A tyrosine sits at the middle of this site on YqjI, a transcriptional regulator from Eubacteriales, on a helix that also presents a glutamate, a proline and another tyrosine. The binder is a 64-residue helical minibinder. Every structure here is a prediction, and every change in binding is a model's judgment of a predicted interface, with nothing measured.

Target sequence: MANRNLYRIEMLILKVLEEDDCYGYQLTQTIKEKTGGQIVLKEGTLYPVLYRLLDQGFITDRKELVGRRQTRVYYHLEPAGKEHLDKLIEDYYGLVDAIQCILGSR

Starting binder: QSRIEELRRAFYRYAYARYYELREALGPNYTEEEEERLHQEMAELYDEGYRLFRRLEEEEEEED

Modelled complex:
């Protein structure tokens, strides 16, 4: 399903990873909690984005064994990913400012 | 190329259907632990798909 939001999902993911390495479920829950339940990323949306970020070298992953047979994949923000994040944030606020020129101040 | 993309789309359709099968088996009163376990099963499925398609793409490029 195509993302029709004004923000890019990778911006949210990279911002969360800037604070700490996270595994996929933790990313989903953190974004849900921080947005008051407004943004809940499904696995079918989350993982293709994570794989693109891996392929671009913006993040890396590592597997950790948890308990008896559970494996968690933790993601880590790389310096190139931080640069990309900063650009995404700049672009987002630029768009917000442009739209606000029409909507006006209250 | 075109064939790999057809397989990729079929994989995502399968993954979507699989998610709802697992979700329905949980029912409406699931725990956070059950929710995380369902997520983990889907994560493993997507990881398998990613690795498969990456390998197929590499093999197709070597044949060119």
């Amino acid at each position: 399903m195509a993302n029709r939001n004004l923000y890019r999902i990778e911006m949210l993911i990279l911002k969360v990873l800037e604070e700490d390495d996270c595994y996929g479920y933790q990313l989903t829950q953190t974004i849900k909690e921080k947005t008051g339940g407004q943004i809940v990323l499904k696995e079918g949306t989350l993982y293709p984005v994570l794989y693109r970020l891996l392929d671009q070298g913006f993040i890396t992953d590592r597997k950790e064994l948890v308990g008896r047979r559970q494996t968690r994949v933790y993601y880590h923000l790389e310096p190139a990913g931080k640069e990309h994040l900063d650009k995404l944030i700049e672009d987002y606020y630029g768009l917000v400012d442009a739209i606000q020129c029409i909507l006006g101040s209250r | 190329q075109s064939r790999i993309e057809e397989l990729r789309r079929a994989f995502y359709r399968y993954a979507y259907a699989r998610y709802y099968e697992l979700r329905e088996a949980l029912g409406p009163n699931y725990t956070e632990e059950e929710e995380e376990r369902l997520h983990q099963e889907m994560a493993e499925l997507y990881d398998e798909g990613y690795r498969l398609f990456r390998r197929l793409e590499e093999e197709e490029e070597e044949e060119d």

That central tyrosine is the target's Y47. At the start, the binder's second helix lays H39, A43 and Y46 against it, with E35 and E36 reaching target Y25 on one side and Y50 reaching target Y51 and D55 on the other. Mutations are always in the binder, and each trial is compared with the working design, the best one so far.

## Trial 1

Q: What follows from E to M at position 36, on the second helix?

A: Computed binding goes down, so the starting binder remains the working design. E36 hydrogen-bonds to target Y23, rests against Y25 and forms a salt bridge with R72. Methionine cannot supply those polar links, which may be why the model cannot place this variant reliably.

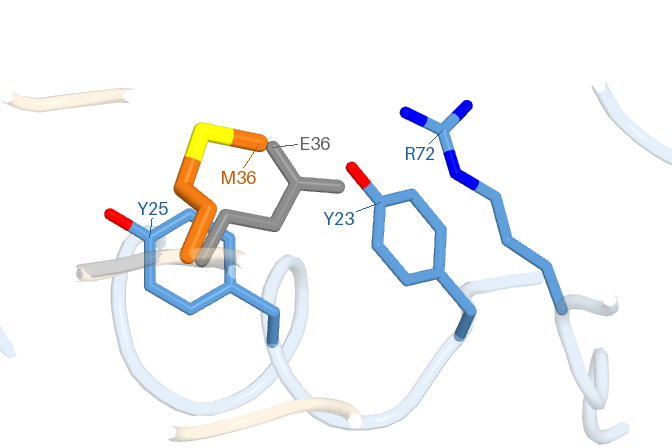
E to M at position 36, overlaid on the earlier pose near target Y23, Y25 and R72, with the old side chain gray, the new one orange and target residues blue. The close-ups each come from a single predicted structure, whose polar contacts are dashed; the text goes by what most predictions agree on, which may be fewer bonds.

## Trial 2

Q: How does the design fare with Y to E at position 20 and Y to R at position 50?

A: The pair is predicted to be beneficial and is carried forward. Position 20, on the first helix, has no lasting target contact either way. Y50 lay against target Y51 and hydrogen-bonded to D55; R50 lies along Y51 and L54 and forms a salt bridge with D61, plausibly suiting this acid-rimmed patch.

The pose also shifts. Binder R8 and Y12 gain contact with target Y51, and Y16 with G44, while binder E35 and E36 lose their hydrogen bonds to target Y25 and Y23. Neither mutation can be credited alone.

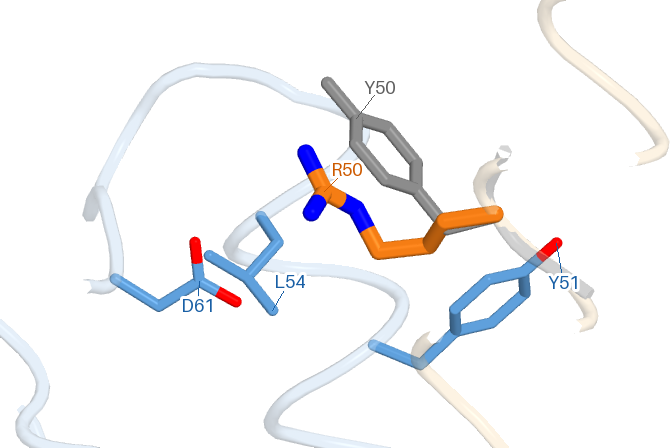
Y to R at position 50 near target Y51, L54 and D61, with the old binder overlaid on the new pose.

## Trial 3

Q: In this background, what does E to M at position 36 do?

A: It comes out ahead in the prediction and joins the working design. M36 gives up the salt bridge to target R72 but nestles against both Y23 and Y25. The glutamate had already lost its hydrogen bond to Y23, so replacing it probably costs less than in trial 1. A mutation's effect can depend on the pose around it.

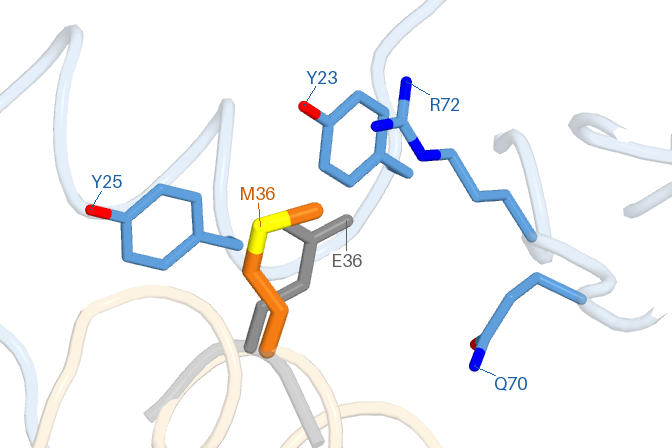
E to M at position 36 beside target Y23, Y25, Q70 and R72.

## Trial 4

Q: What about G to S at position 49 with R to V at position 50?

A: Computed binding drops sharply, and both are discarded. Position 49 only grazes target Y51 either way, and V50 still meets Y51 and L54, so the contacts explain little. Valine's short reach, lack of charge and weak helix preference are possible causes, but the serine may contribute.

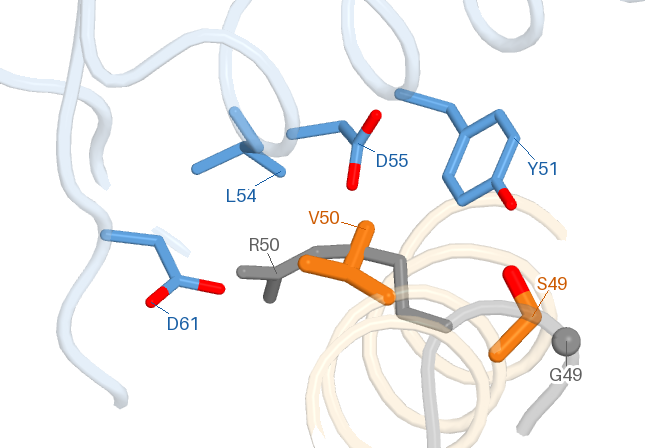
R to V at position 50 and G to S at position 49, with target Y51, L54, D55 and D61.

## Trial 5

Q: What is the effect of Y to S at position 19 and D to S at position 47?

A: The variant is more likely to bind, by the model, and becomes the working design. Y19 leaned on target E43 and G44, which S19 merely brushes. Binder D47 sat near target D61, so the neutral serine probably relieves a repulsion. Binder R50 gains a salt bridge to target D55 and a hydrogen bond to the L54 backbone, and binder E44 bonds to target T71. The two serines' shares cannot be separated.

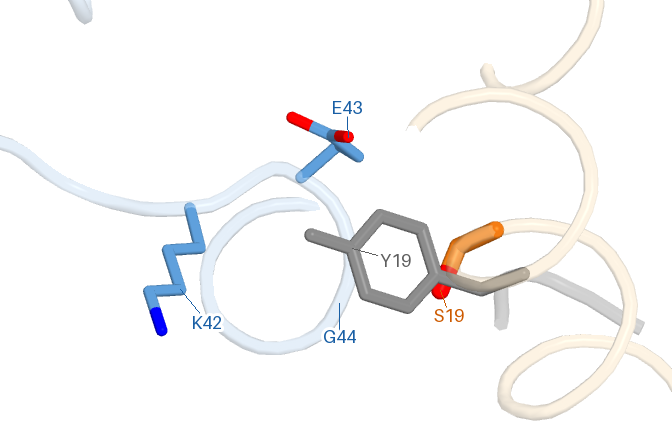
Y to S at position 19 near target K42, E43 and G44.

## Trial 6

Q: How do Y to G at position 16 and H to F at position 39 fare?

A: Together they are predicted to be neutral, and the working design stands. G16 loses the tyrosine's contact with target G44. F39 gives up histidine's side-chain hydrogen bond to target Y47 but spreads onto T28, K42, E43 and L46. Gains and losses may cancel.

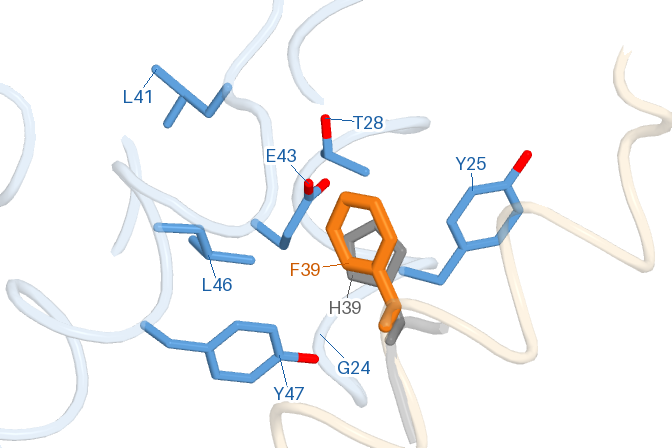
H to F at position 39 among target G24, Y25, T28, L41, E43, L46 and Y47.

## Trial 7

Q: What happens with S to K at position 19 and L to D at position 38?

A: The pair comes out far behind in the prediction and is dropped. S19 skimmed target E43 and G44, and L38 rested on E43; the variant has no dependable pose. An aspartate beside that glutamate could be repelled, though the longer lysine may also fit poorly.

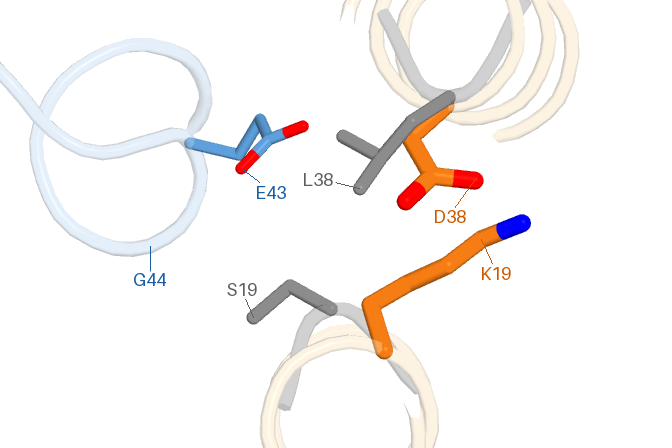
L to D at position 38 and S to K at position 19, near target E43 and G44.

## Trial 8

Q: And S to Q at position 19 with Y to Q at position 46?

A: The model finds this variant much less likely to bind and cannot settle on a placement, so it is set aside. Binder Y46 covered target Y47, P48 and Y51, a ring-rich surface that polar glutamine probably matches poorly. Enlarging position 19, beside target E43 and G44, could also matter.

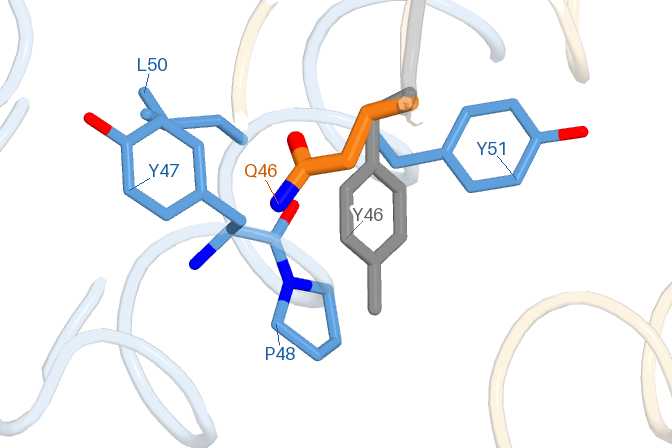
Y to Q at position 46, overlaid on the earlier pose by target Y47, P48, L50 and Y51.

## Trial 9

Q: What results from R to Q at position 23 and E to D at position 32?

A: The pair is predicted to be strongly deleterious and is not kept. Binder R23 formed a salt bridge with target E43, which uncharged glutamine hardly reaches. Binder E32 lay against target Y25 and hydrogen-bonded to it, while the shorter aspartate just grazes it. Either loss could be responsible, and binder R50 also loses its bridge to target D55.

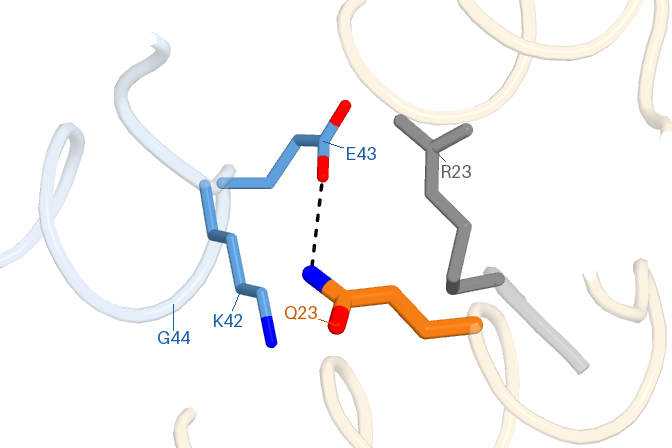
R to Q at position 23 near target K42, E43 and G44.

## Trial 10

Q: What does L to F at position 38 do alone?

A: Computed binding falls steeply, so leucine stays. Both side chains rest against target E43, and the only loss is binder E44's hydrogen bond to target T71. The contacts do not account for so large a drop.

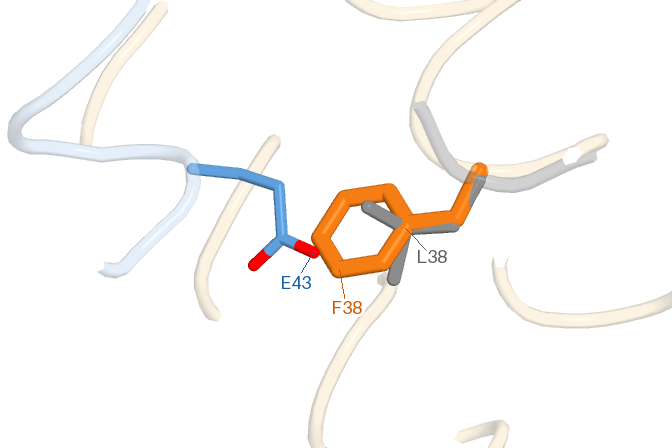
L to F at position 38 beside target E43.

## Trial 11

Q: How does E to A at position 35 fare?

A: It lands far behind in the prediction and is discarded. Alanine still touches target Y25, but binder M36 loses target Y23 and binder E44 loses T71. The longer glutamate may help seat the second helix.

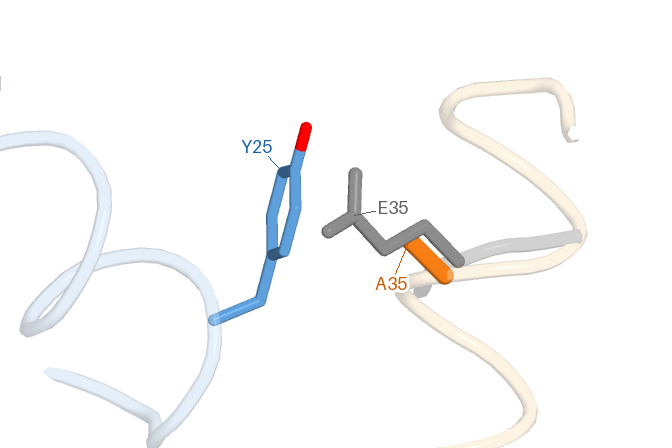
E to A at position 35 beside target Y25.

## Trial 12

Q: What follows from F to T at position 11, on the first helix?

A: The variant is far less likely to bind, by the model, so F11 stays. Its ring lay against target Y51, where threonine makes no lasting contact, and binder Y12 comes away from target P48. The large side chain may help position its neighbors.

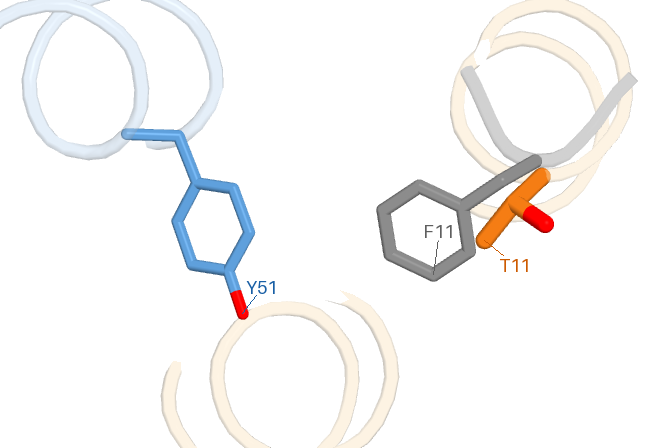
F to T at position 11 near target Y51.

## Trial 13

Q: What about H to Y at position 39 with Y to I at position 46?

A: Computed binding goes down, and the working design is unchanged. Y39 trades the side-chain hydrogen bond to target Y47 for bonds to the L41 and E43 backbone and a wider footprint. I46 keeps target Y47 and Y51 but loses P48, as does binder Y12. Uncovering that proline is a plausible cost.

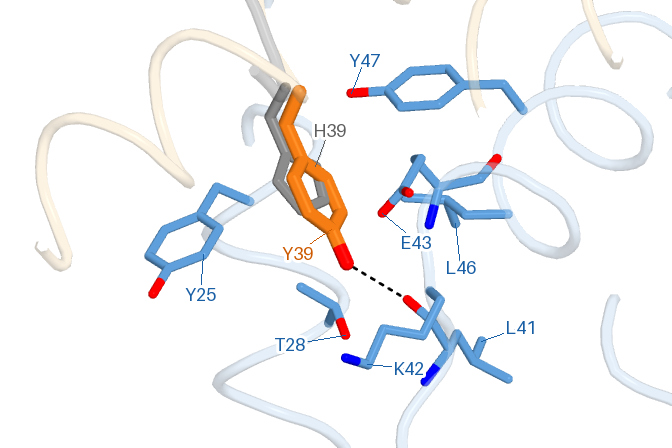
H to Y at position 39 among target Y25, T28, L41, K42, E43, L46 and Y47.

## Trial 14

Q: How do R to H at position 23 and H to I at position 39 fare?

A: They are predicted to be highly deleterious, yield no trustworthy pose and are dropped. Histidine at 23 is shorter than arginine and mostly uncharged, so it is unlikely to keep the bridge to target E43. Isoleucine at 39 offers no ring for target Y25 and Y47, and no side-chain hydrogen bond. Either could be to blame.

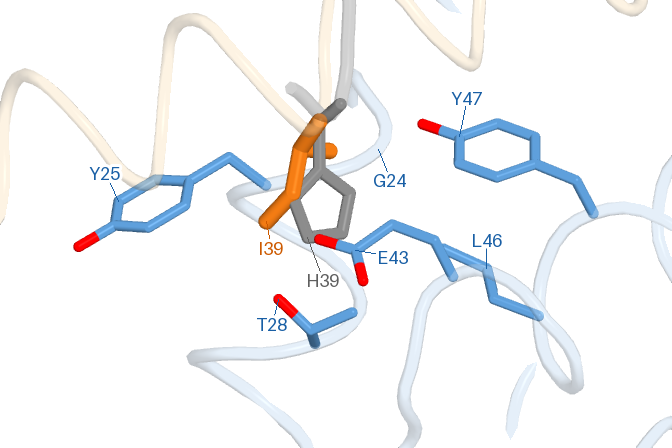
H to I at position 39 among target G24, Y25, T28, E43, L46 and Y47.

## Trial 15

Q: What comes of L to I at position 38 with Y to I at position 46?

A: The variant comes out behind in the prediction and is not kept. I38 still meets target E43, while I46 again misses P48. Binder R50 loses its bridge to target D55, despite new polar contacts elsewhere. The echo of trial 13 casts suspicion on position 46 without isolating it.

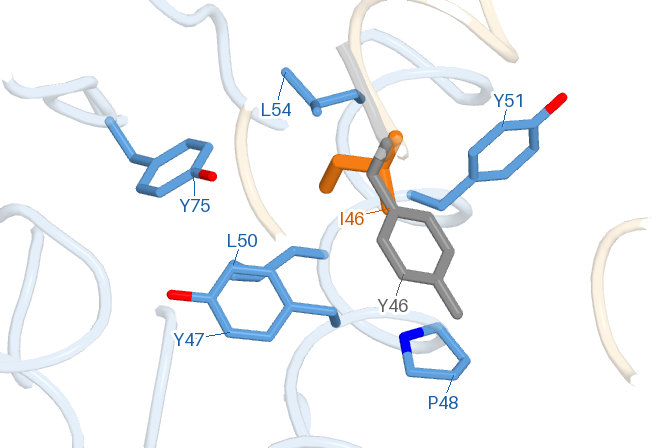
Y to I at position 46 near target Y47, P48, L50, Y51, L54 and Y75.

## Trial 16

Q: What is the effect of L to A at position 26 and Q to D at position 40?

A: Computed binding declines greatly, and both are discarded. Position 26 stays clear of the target, though losing leucine could loosen the binder's own fold. D40 swaps a hydrogen bond to the target T71 backbone for one to Q70 and a salt bridge with R72. Binder M36 loses target Y23, and binder E44 loses T71. A new salt bridge does not guarantee a predicted gain.

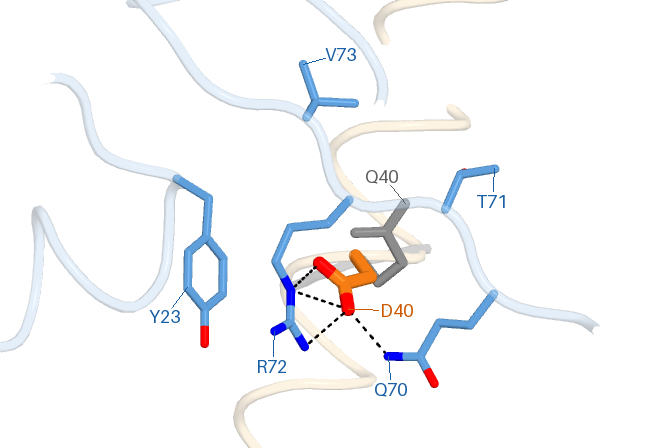
Q to D at position 40 near target Y23, Q70, T71, R72 and V73.

## Trial 17

Q: What does Y to F at position 12 do?

A: It is predicted to be beneficial and enters the working design. Both rings lie against target P48 and Y51, and binder F11's contact with Y51 fades. The contacts offer no clear reason; perhaps this largely nonpolar patch prefers a ring without a hydroxyl to bury.

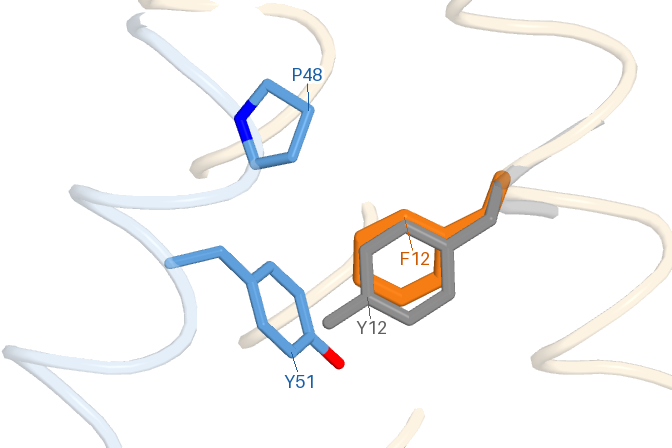
Y to F at position 12 beside target P48 and Y51.

## Trial 18

Q: How about F to G at position 11 with S to T at position 19?

A: By the model, this variant is much less likely to bind, so it is dropped. Position 11 only grazes target Y51 either way, and T19 loses serine's light touch on E43 and G44. Binder R8 gains a bridge to target D55, but binder Y16, R23 and E32 lose close contact with target G44, E43 and Y25, respectively. Glycine may destabilize the first helix, although threonine could contribute.

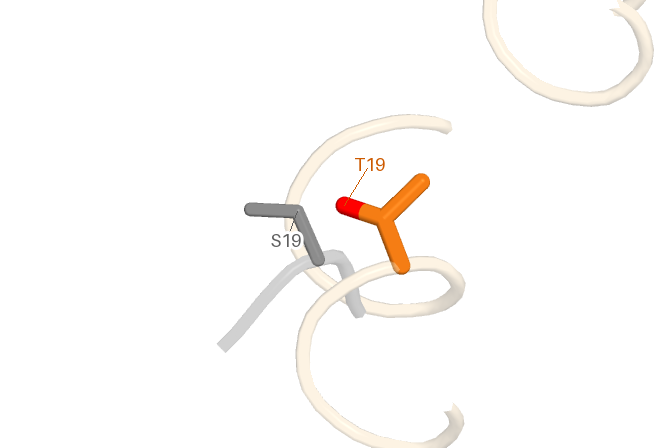
S to T at position 19, with the old binder overlaid on the new pose and no target residue close enough to draw.

## Trial 19

Q: What does H to Y at position 39 do alone?

A: Computed binding is essentially unchanged, and histidine stays. Y39 adds contact with target T28, K42, E43 and L46 and bonds to the L41 backbone, but gives up the side-chain hydrogen bond to Y47. This apparently even trade suggests that isoleucine at 46 caused the predicted loss in trial 13, though the background differs at position 12.

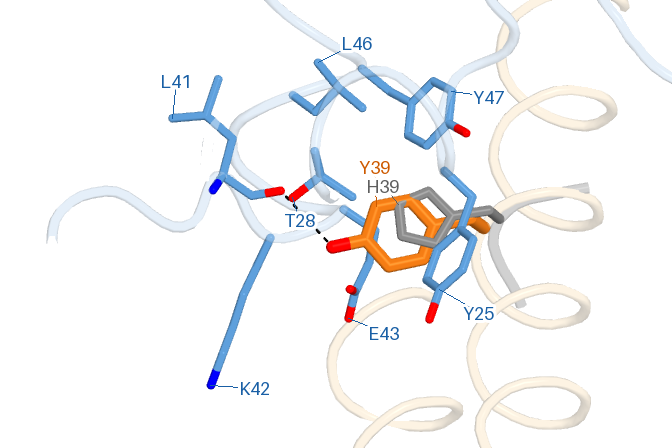
H to Y at position 39 with target Y25, T28, L41, K42, E43, L46 and Y47.

## The final design

The best design comes from trial 17 and is far ahead of the start in the prediction, with a confidently modelled interface. It carries F12, S19, E20, M36, S47 and R50.

Final binder: QSRIEELRRAFFRYAYARSEELREALGPNYTEEEEMRLHQEMAELYSEGRRLFRRLEEEEEEED

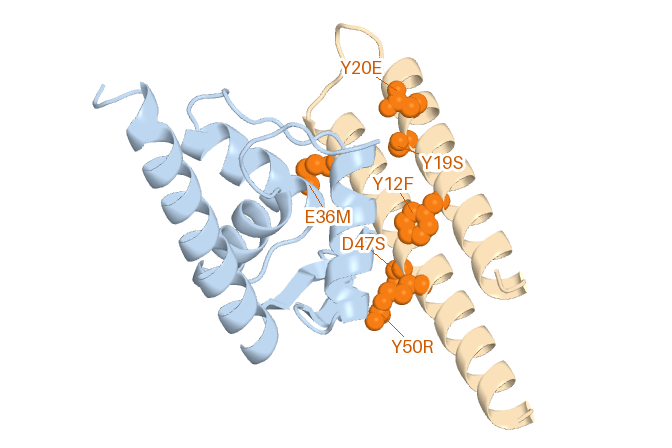
The final complex, with the target pale blue, the binder pale orange and side chains that differ from the start as orange spheres.

## What the target wants

The predictions favor aromatic cover for target Y47, P48 and Y51: tyrosine at binder position 46 and phenylalanine at 12, with phenylalanine retained at 11. Position 39, against target Y25 and Y47, appears to need a ring, with histidine and tyrosine about equal and phenylalanine probably tolerated.

Around this center, the model favors arginines at binder positions 23 and 50, facing target E43 and D55, though the evidence comes from paired mutations. Near target Y25 it favors glutamates at 32 and 35, with methionine at 36 only once the pose has shifted. Leucine at 38 and serine at 19 fare best among the variants tried.

The predictions argue against shrinking the side chains at binder positions 11, 35 and 46 and against phenylalanine at 38. More tentatively, they disfavor acidic side chains beside target E43 or D61.